Minibinder variants against a Weeksellaceae lipocalin-like domain-containing protein

The target was a lipocalin-like domain-containing protein from Weeksellaceae.

Target sequence: MKTKLLGLSILISALFSAQKLDSKMIGCWKGTETDQQMEGMSKYWISCRQDDGKSILLFIALRDGEVIQQSTENGKWWTKDGKYYELHDYDGITDVYNYKLVGDNKVEYRSVELFGKPDTSYVFSDERIIETRKK

Starting binder sequence: MVNVDELELLGEREIEVKGKKFIYGVFKTDEPEESIYYIVKKKDDGEYDEERALSFPPKKDTKFSDETIKNLGLDLGELVLEGILSQ

Folding the sequences together gives this model.
């Protein structure tokens, strides 16, 4: 057995351990957005990001007052170079956003890539959920 | 399109939007292993608005507990109600 195989294994492990999550993005965040993609469409979500890179998204969209989509989905998230990556487990597609924290409790986003395609036109924000409910 | 008579009422809660108070009920299915929760606003006549119920199933494959997911679903439902009622 040659030592070259051991060196490669060490390099692979070091690459995986170098990725970091912006700790200020951890936690649960709620947001709303209306009329941006289609008049009469409203979107509501709660996104929770865990310190292990797992996430959950609760989402409801209405059009003209009627629910047209609702879902609860697992995903993964990470940050790199001022970008927030959101991988949706159900289809394997990663959405990419530029993001900016505004204080400790608000994040502003601008899309970079949506549904696997460049798209810089979508902007939104969400706010940290501060526990006010017992339990 | 929900029938609240077939659900367990867990309680009623109040929200205030633009200075006006509204009441909603929190209901669940009678299936203890896989409960579905509904948030249903009360109309002015005191009846629940069954045609506009919001539902959210629990998610079980995350490190969040079922109780945490239920509470997040309730928070989302209230956020939606606030949005609708602000119109």
């Amino acid at each position: 057995m040659k030592t070259k195989l051991l060196g490669l294994s060490i390099l692979i492990s070091a690459l995986f351990s170098a990725q970091k999550l912006d700790s200020k993005m951890i936690g649960c965040w709620k947001g709303t957005e209306t009329d941006q993609q289609m008049e009469g469409m409203s979107k509501y979500w709660i996104s929770c990001r865990q310190d292990d890179g797992k996430s959950i998204l609760l989402f409801i969209a209405l059009r003209d007052g009627e629910v047209i989509q609702q879902s609860t989905e697992n995903g993964k998230w990470w940050t790199k170079d001022g970008k927030y990556y959101e991988l949706h487990d159900y289809d394997g597609i990663t959405d990419v956003y530029n993001y900016k924290l505004v204080g400790d409790n608000k994040v502003e986003y601008r899309s970079v890539e949506l549904f696997g395609k460049p798209d810089t036109s979508y902007v939104f924000s969400d706010e940290r959920i501060i526990e006010t409910r017992k339990k | 399109m929900v029938n609240v008579d077939e659900l367990e009422l867990l309680g009623e809660r109040e929200i205030e939007v633009k200075g006006k108070k509204f009441i909603y009920g929190v209901f669940k299915t009678d299936e203890p292993e896989e409960s579905i929760y509904y948030i249903v606003k009360k109309k002015d006549d005191g009846e629940y608005d069954e045609e506009r119920a919001l539902s959210f199933p629990p998610k079980k494959d995350t490190k969040f507990s079922d109780e945490t997911i239920k509470n997040l679903g309730l928070d989302l439902g209230e956020l939606v109600l606030e949005g609708i009622l602000s119109q």

All structures and binding outcomes here came from computation, and none was measured.

Trial 1 applied L76E/E78A to the starting binder's helix. L76 lay against target Y44, W45, I46, L58 and I60, and E78 formed a salt bridge with target R133. In terms of predicted binding, the pair was a large step backward from the parent. The variant could not be placed reliably on the target. Putting a charge into that hydrophobic patch was a likely cause, though its cost could not be separated from that of removing E78.

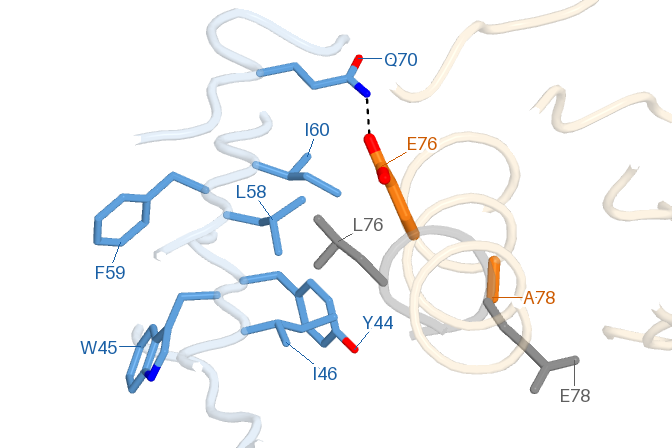
L76E/E78A beside target Y44, W45, I46, L58 and I60, with old side chains in gray, new ones in orange and target residues in blue. The close-ups each come from a single predicted structure, whose polar contacts are dashed; the description keeps to bonds found in a majority of the models.

Trial 2 made G77M/I84E in the same helix, where G77 had no stable target contact and I84 rested on target L62. For this binder, modelled association was favored over the parent, and both edits were carried forward. M77 reached target I60, E84 only grazed target Y44, L62 and G65, and binder S55 lost its hydrogen bond to target Q70. The methionine's nonpolar contact may have helped, but neither edit was tested alone.

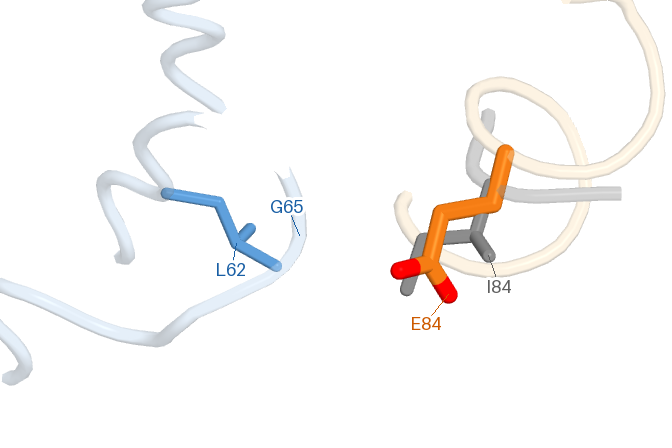
I84E near target L62 and G65.

Trial 3 made D61A/F64K in a binder loop. D61 skimmed target Q50, K54 and N74, while F64 sat against target C28, C48, Q50 and I56. The sequence was predicted to bind with about unchanged tightness, and the parent stayed. A61 met target N74, and K64 kept only target C48. Binder K63 lost its salt bridge to target D51, while binder E84 gained hydrogen bonds to target S42 and Y44, so losses and gains may have balanced.

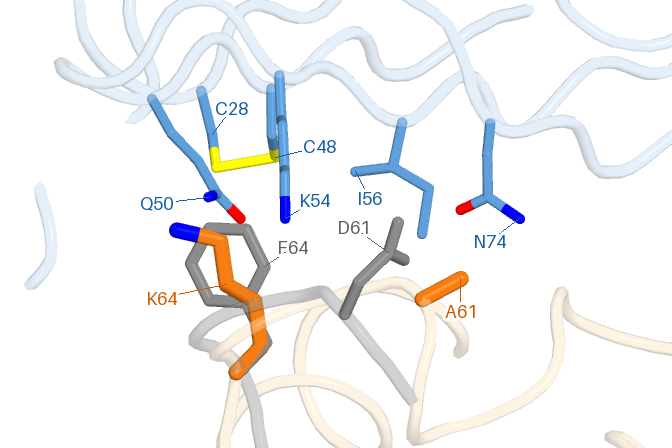
D61A/F64K with target C28, C48, Q50, K54, I56 and N74.

Trial 4 made S55T in the binder's fourth strand, where S55 lightly touched target T72. In computed binding, this was neither a gain nor a loss, and it was not kept. T55 made a backbone hydrogen bond to target T72. Such a bond needs no particular side chain, which may be why an added methyl group mattered little.

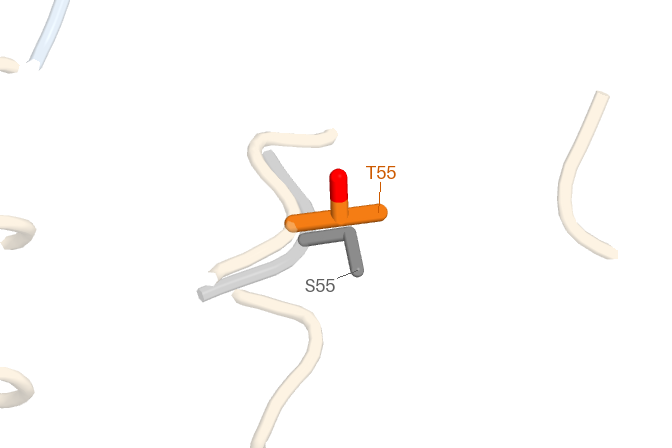
S55T, with no target residue near enough to be drawn.

Trial 5 combined F64L in the loop with G73L in the helix. F64 contacted target C28, C48, Q50 and I56, and G73 just reached target L58. Predicted association was favored over the parent, and this variant took its place. L64 only brushed target Q50 and I56, but L73 settled on target L58. Binder L54 also gained contact with target V67, and binder F56 with target I60 and Q70. Better packing along the helix and strand plausibly outweighed the lighter loop contact.

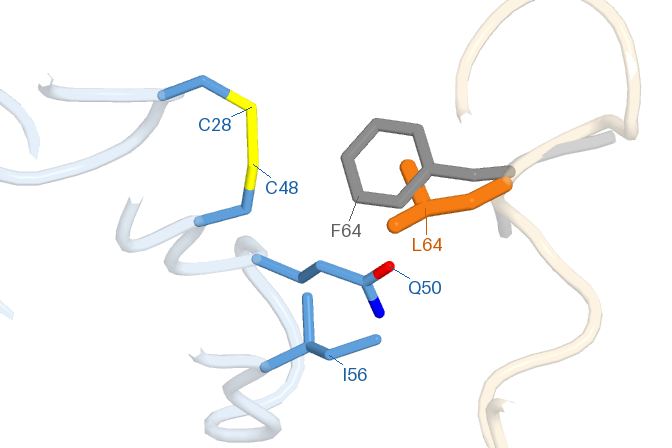
F64L with target C28, C48, Q50 and I56.

Trial 6 made S55E/L76Y. Binder S55 grazed target Q70, and binder L76 occupied the patch formed by target Y44, W45, I46, L58 and I60. The sequence was predicted to bind far more loosely and was dropped. E55 made a backbone hydrogen bond to target Q70. Y76 hydrogen-bonded to the backbone of target F59 but left Y44 and W45, and binder L54, F56 and P57 lost interactions with target V67, I60 and T72, respectively. The tyrosine may have been too bulky and displaced the strand, although S55E could have contributed.

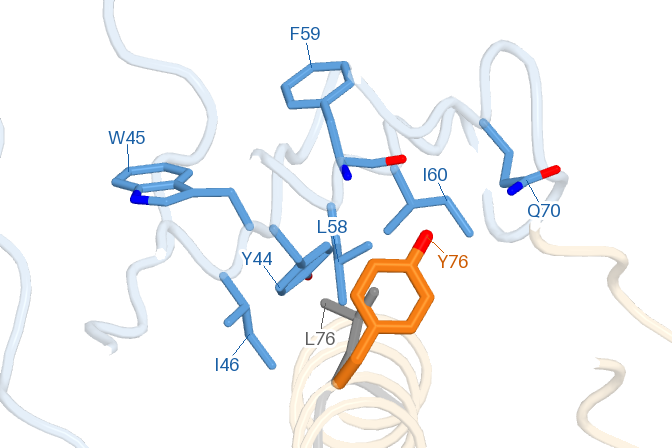
L76Y among target Y44, W45, I46, L58, F59 and I60.

Trial 7 made P58F in the fourth strand, where the proline had only marginal contact with target T72 and N74. In terms of predicted binding, P58F was an improvement over the parent and was carried forward. F58 lay against target I56 and L58, and binder L54 gained target I60, while binder L73 came off target L58 and binder F56 off target Q70. The aromatic ring probably covered hydrophobic surface that proline could not reach.

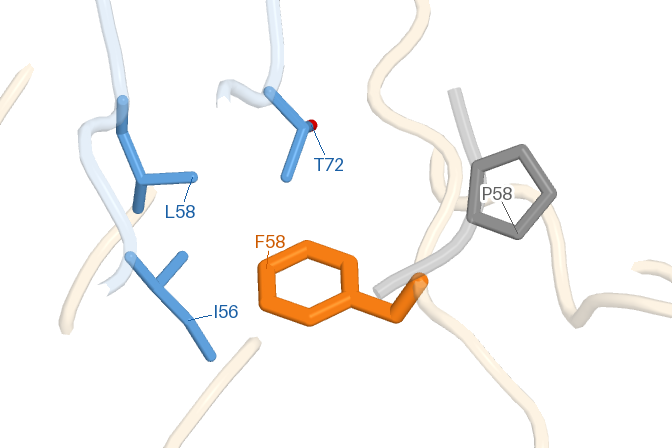
P58F with target I56, L58 and T72.

Trial 8 made L72P/V80A in the helix. L72 rested on target C28 and I46, and V80 on target Y44 and I60. For this binder, computed association was disfavored relative to the parent, which stayed. P72 touched target C48 instead, and A80 retained only target Y44. Proline tends to disrupt a helix and alanine covers less surface than valine, so either edit could have been responsible.

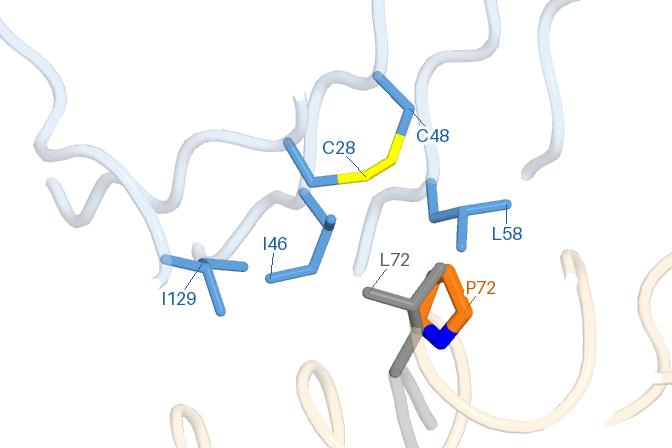
L72P near target C28, I46 and C48.

Trial 9 made N71Y at a helix position with no persistent target contact. The sequence was expected to bind about as tightly as the parent and was not kept. Y71 found no steady partner either, suggesting that this position contributed little to the interface.

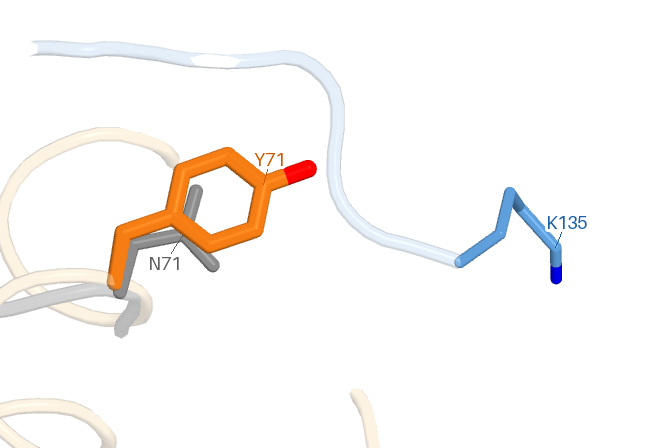
N71Y with target K135.

Trial 10 made L76Q/G83M in the helix. L76 sat in its hydrophobic patch, and G83 skimmed target Y44. In modelled binding, the pair was a step backward and was set aside. Q76 hydrogen-bonded to the backbone of target Y44 and L58 and still touched I46, L58 and I60. M83 lay on target T32 and Y44, while binder V80 lost target I60. The new interactions apparently did not repay the cost of burying a polar amide, though G83M was not tested separately.

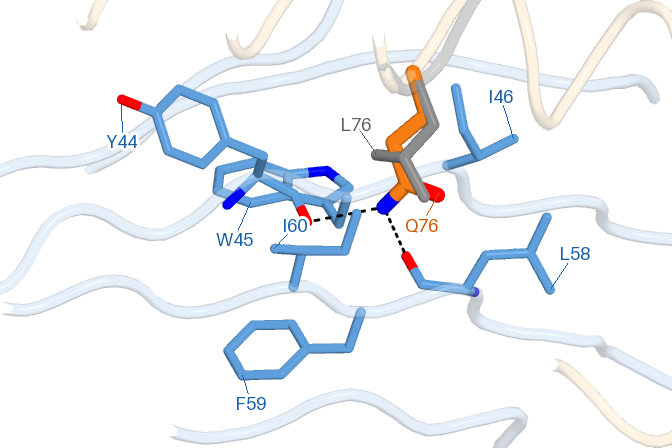
L76Q among target Y44, W45, I46, L58 and I60.

Trial 11 made D75P/V80I, also in the helix. D75 brushed target I46 and I129, and V80 contacted target Y44 and I60. Predicted association was strongly disfavored relative to the parent, which was retained. I80 kept the valine's partners and P75 had no stable contact, while binder L54 lost target V67 and binder F56 lost target I60 and S71. Helix distortion by proline was a plausible cause, but crowding by isoleucine could not be excluded.

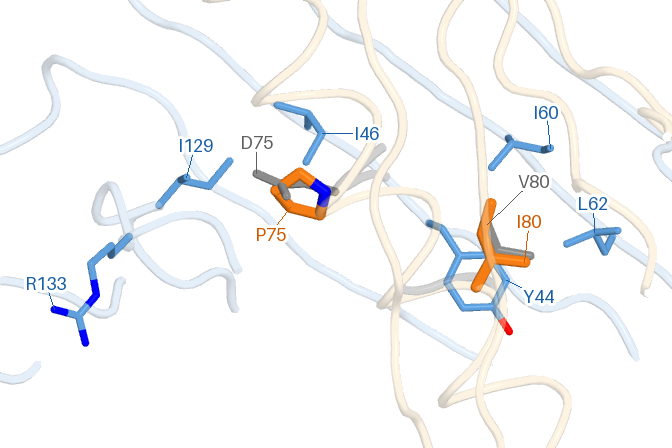
D75P/V80I with target Y44, I46, I60 and I129.

Trial 12 made E12Y/L64F. E12, in the binder's first strand, had no steady target partner, and L64 in the loop grazed target I56. The sequence bound with essentially unchanged tightness in the predictions, and the parent stayed. Y12 made no stable contact, while the restored F64 met target C48 and I56. This suggested that G73L, more than F64L, lay behind the gain in trial 5.

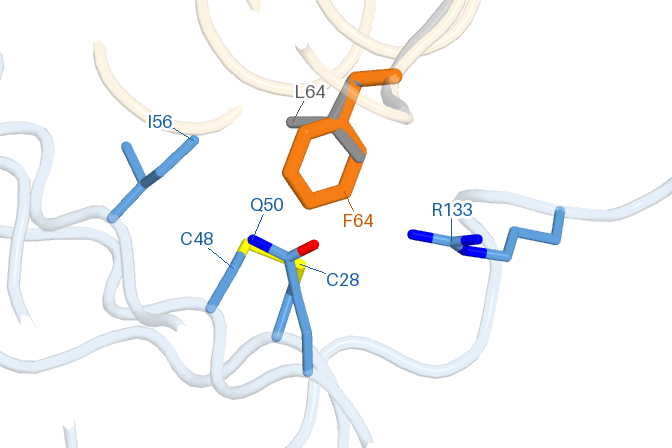
L64F with target C28, C48, Q50 and I56.

Trial 13 made L64M/E84L. L64 lightly touched target I56, and in this parent E84 hydrogen-bonded to target S42 and Y44 and lay against Y44 and L62. In predicted binding, the pair was neither a gain nor a loss and was not adopted. M64 contacted target C48 and I56, and binder L84 and V80 both met target L62. Either the glutamate's hydrogen bonds were worth little, or the added nonpolar contact made up for them.

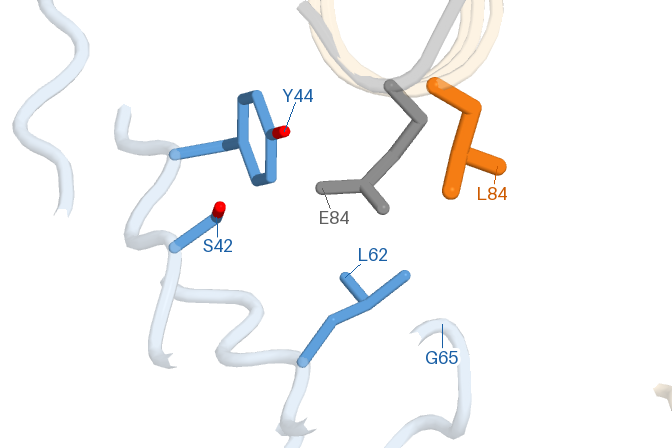
E84L with target S42, Y44, L62 and G65.

Trial 14 made F56I/D75M. Binder F56, in the fourth strand, lay on target I60 and S71, while binder D75 skimmed target I46 and I129. For this variant, modelled association was heavily disfavored, and the parent stayed. The new isoleucine only grazed target L58 and T72, M75 rested on target I129, and binder K63 lost its salt bridge to target D51. Losing the aromatic ring seemed the likelier cause, though this trial alone could not show it.

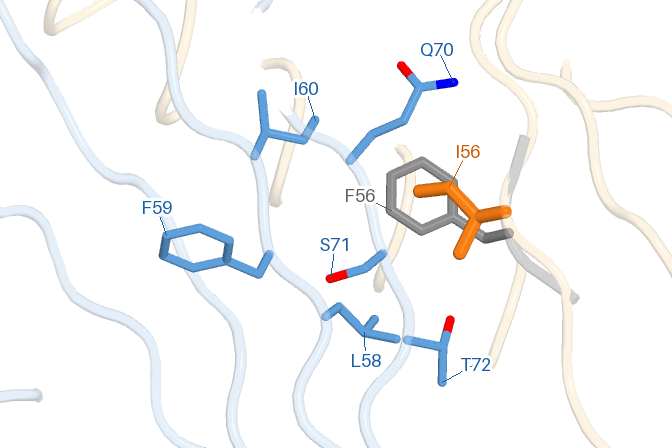
F56I near target L58, I60, S71 and T72.

Trial 15 made D75W/L76S in the helix. D75 had slight contact with target I46 and I129, and L76 covered target Y44, W45, I46, L58 and I60. The sequence was predicted to bind more loosely and was dropped. W75 lay against target I129 and E131, but S76 hardly reached target I46, L58 and I60. Serine was probably too small and polar for the patch, and any benefit from tryptophan fell short of compensating.

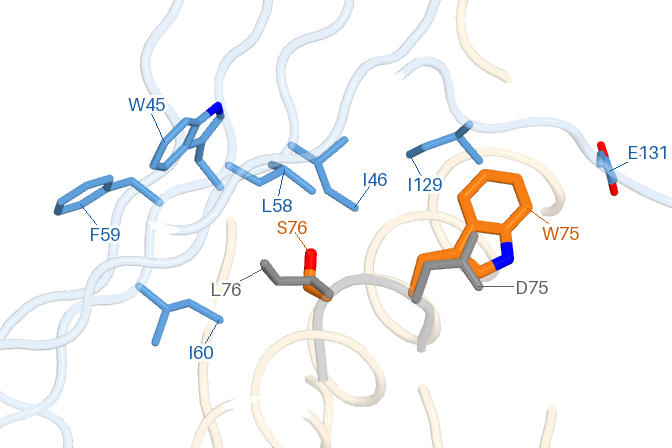
D75W/L76S with target I46, L58, I60, I129 and E131.

Trial 16 made D75Q alone, replacing the aspartate that brushed target I46 and I129. In computed binding, the edit was neither a gain nor a loss, so the parent remained. Q75 just touched those residues and target K30. The negative charge appeared dispensable at this peripheral position.

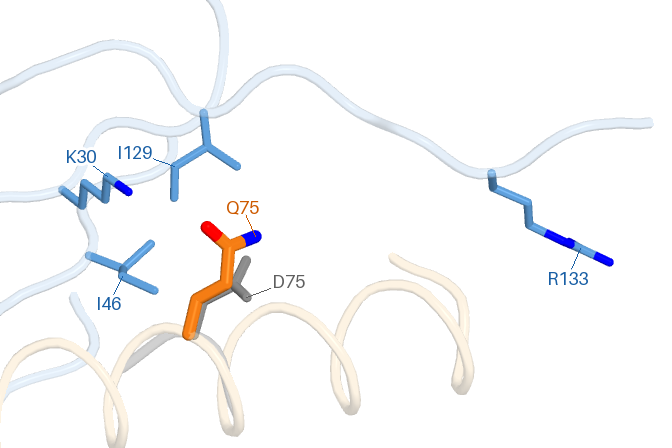
D75Q with target K30, I46 and I129.

Trial 17 made F56I alone, replacing the ring that rested on target I60 and S71. Predicted association was strongly disfavored relative to the parent, and the edit was not kept. The isoleucine only skimmed target S71 and T72. Binder L54 and P57 lost their packing against target I60 and T72, respectively, and binder K63 lost its salt bridge to target D51. The shorter, branched side chain probably could not seat the strand as phenylalanine did, and this edit was enough to account for trial 14.

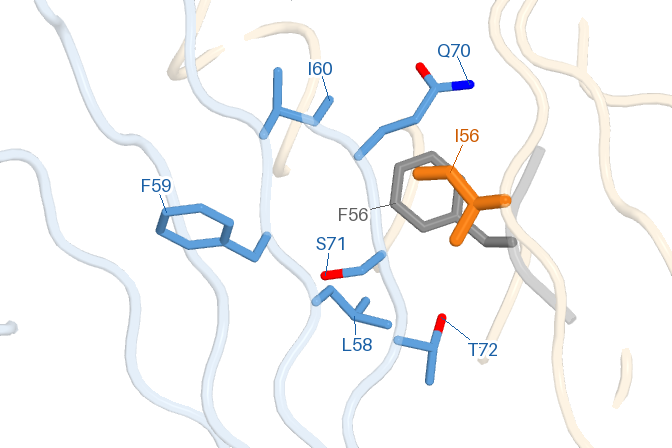
F56I with target I60, Q70, S71 and T72.

The best design overall came from trial 7 and carried P58F/F64L/G73L/G77M/I84E. It was predicted to bind far better than the start, with a confidently modelled interface.

Final binder sequence: MVNVDELELLGEREIEVKGKKFIYGVFKTDEPEESIYYIVKKKDDGEYDEERALSFPFKKDTKLSDETIKNLLLDLMELVLEGELSQ

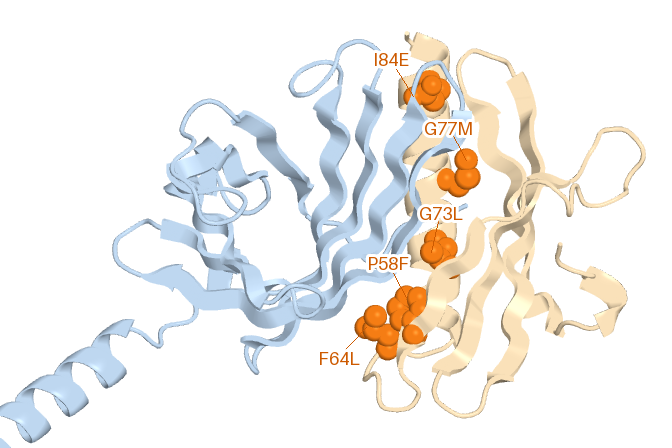
The whole final complex, with the target in pale blue, the binder in pale orange and side chains that differ from the start as orange spheres.

The predictions favored a binder that covered the target's hydrophobic strand surface, around Y44, I46, I56, L58 and I60, with both a helix and a strand. On the binder's helix, they favored leucine at 76, supported by nonpolar L72 and V80, with the untested L79 against target K30, T32 and Y44. Leucine at 73 and methionine at 77 arrived in favorable pairs of edits, but neither was among the final design's main contacts. On the binder's strand, the predictions favored phenylalanine at 56, against target I60 and S71, and at 58, against target I56 and L58. Binder L54 added nonpolar contact, and S55 and P57 made backbone hydrogen bonds to target Q70 and T72.

At the edges, binder K63 formed salt bridges with target D51 and D52, and binder E84 hydrogen-bonded to target S42 and Y44, although a variant with leucine at 84 did about as well. Binder positions 12, 61, 64 and 71 tolerated the changes tried, as did 55 for threonine and 75 for glutamine. The predictions argued against isoleucine at 56 and, on the evidence of paired edits, against charged, polar or bulky aromatic residues at 76 and proline within the helix.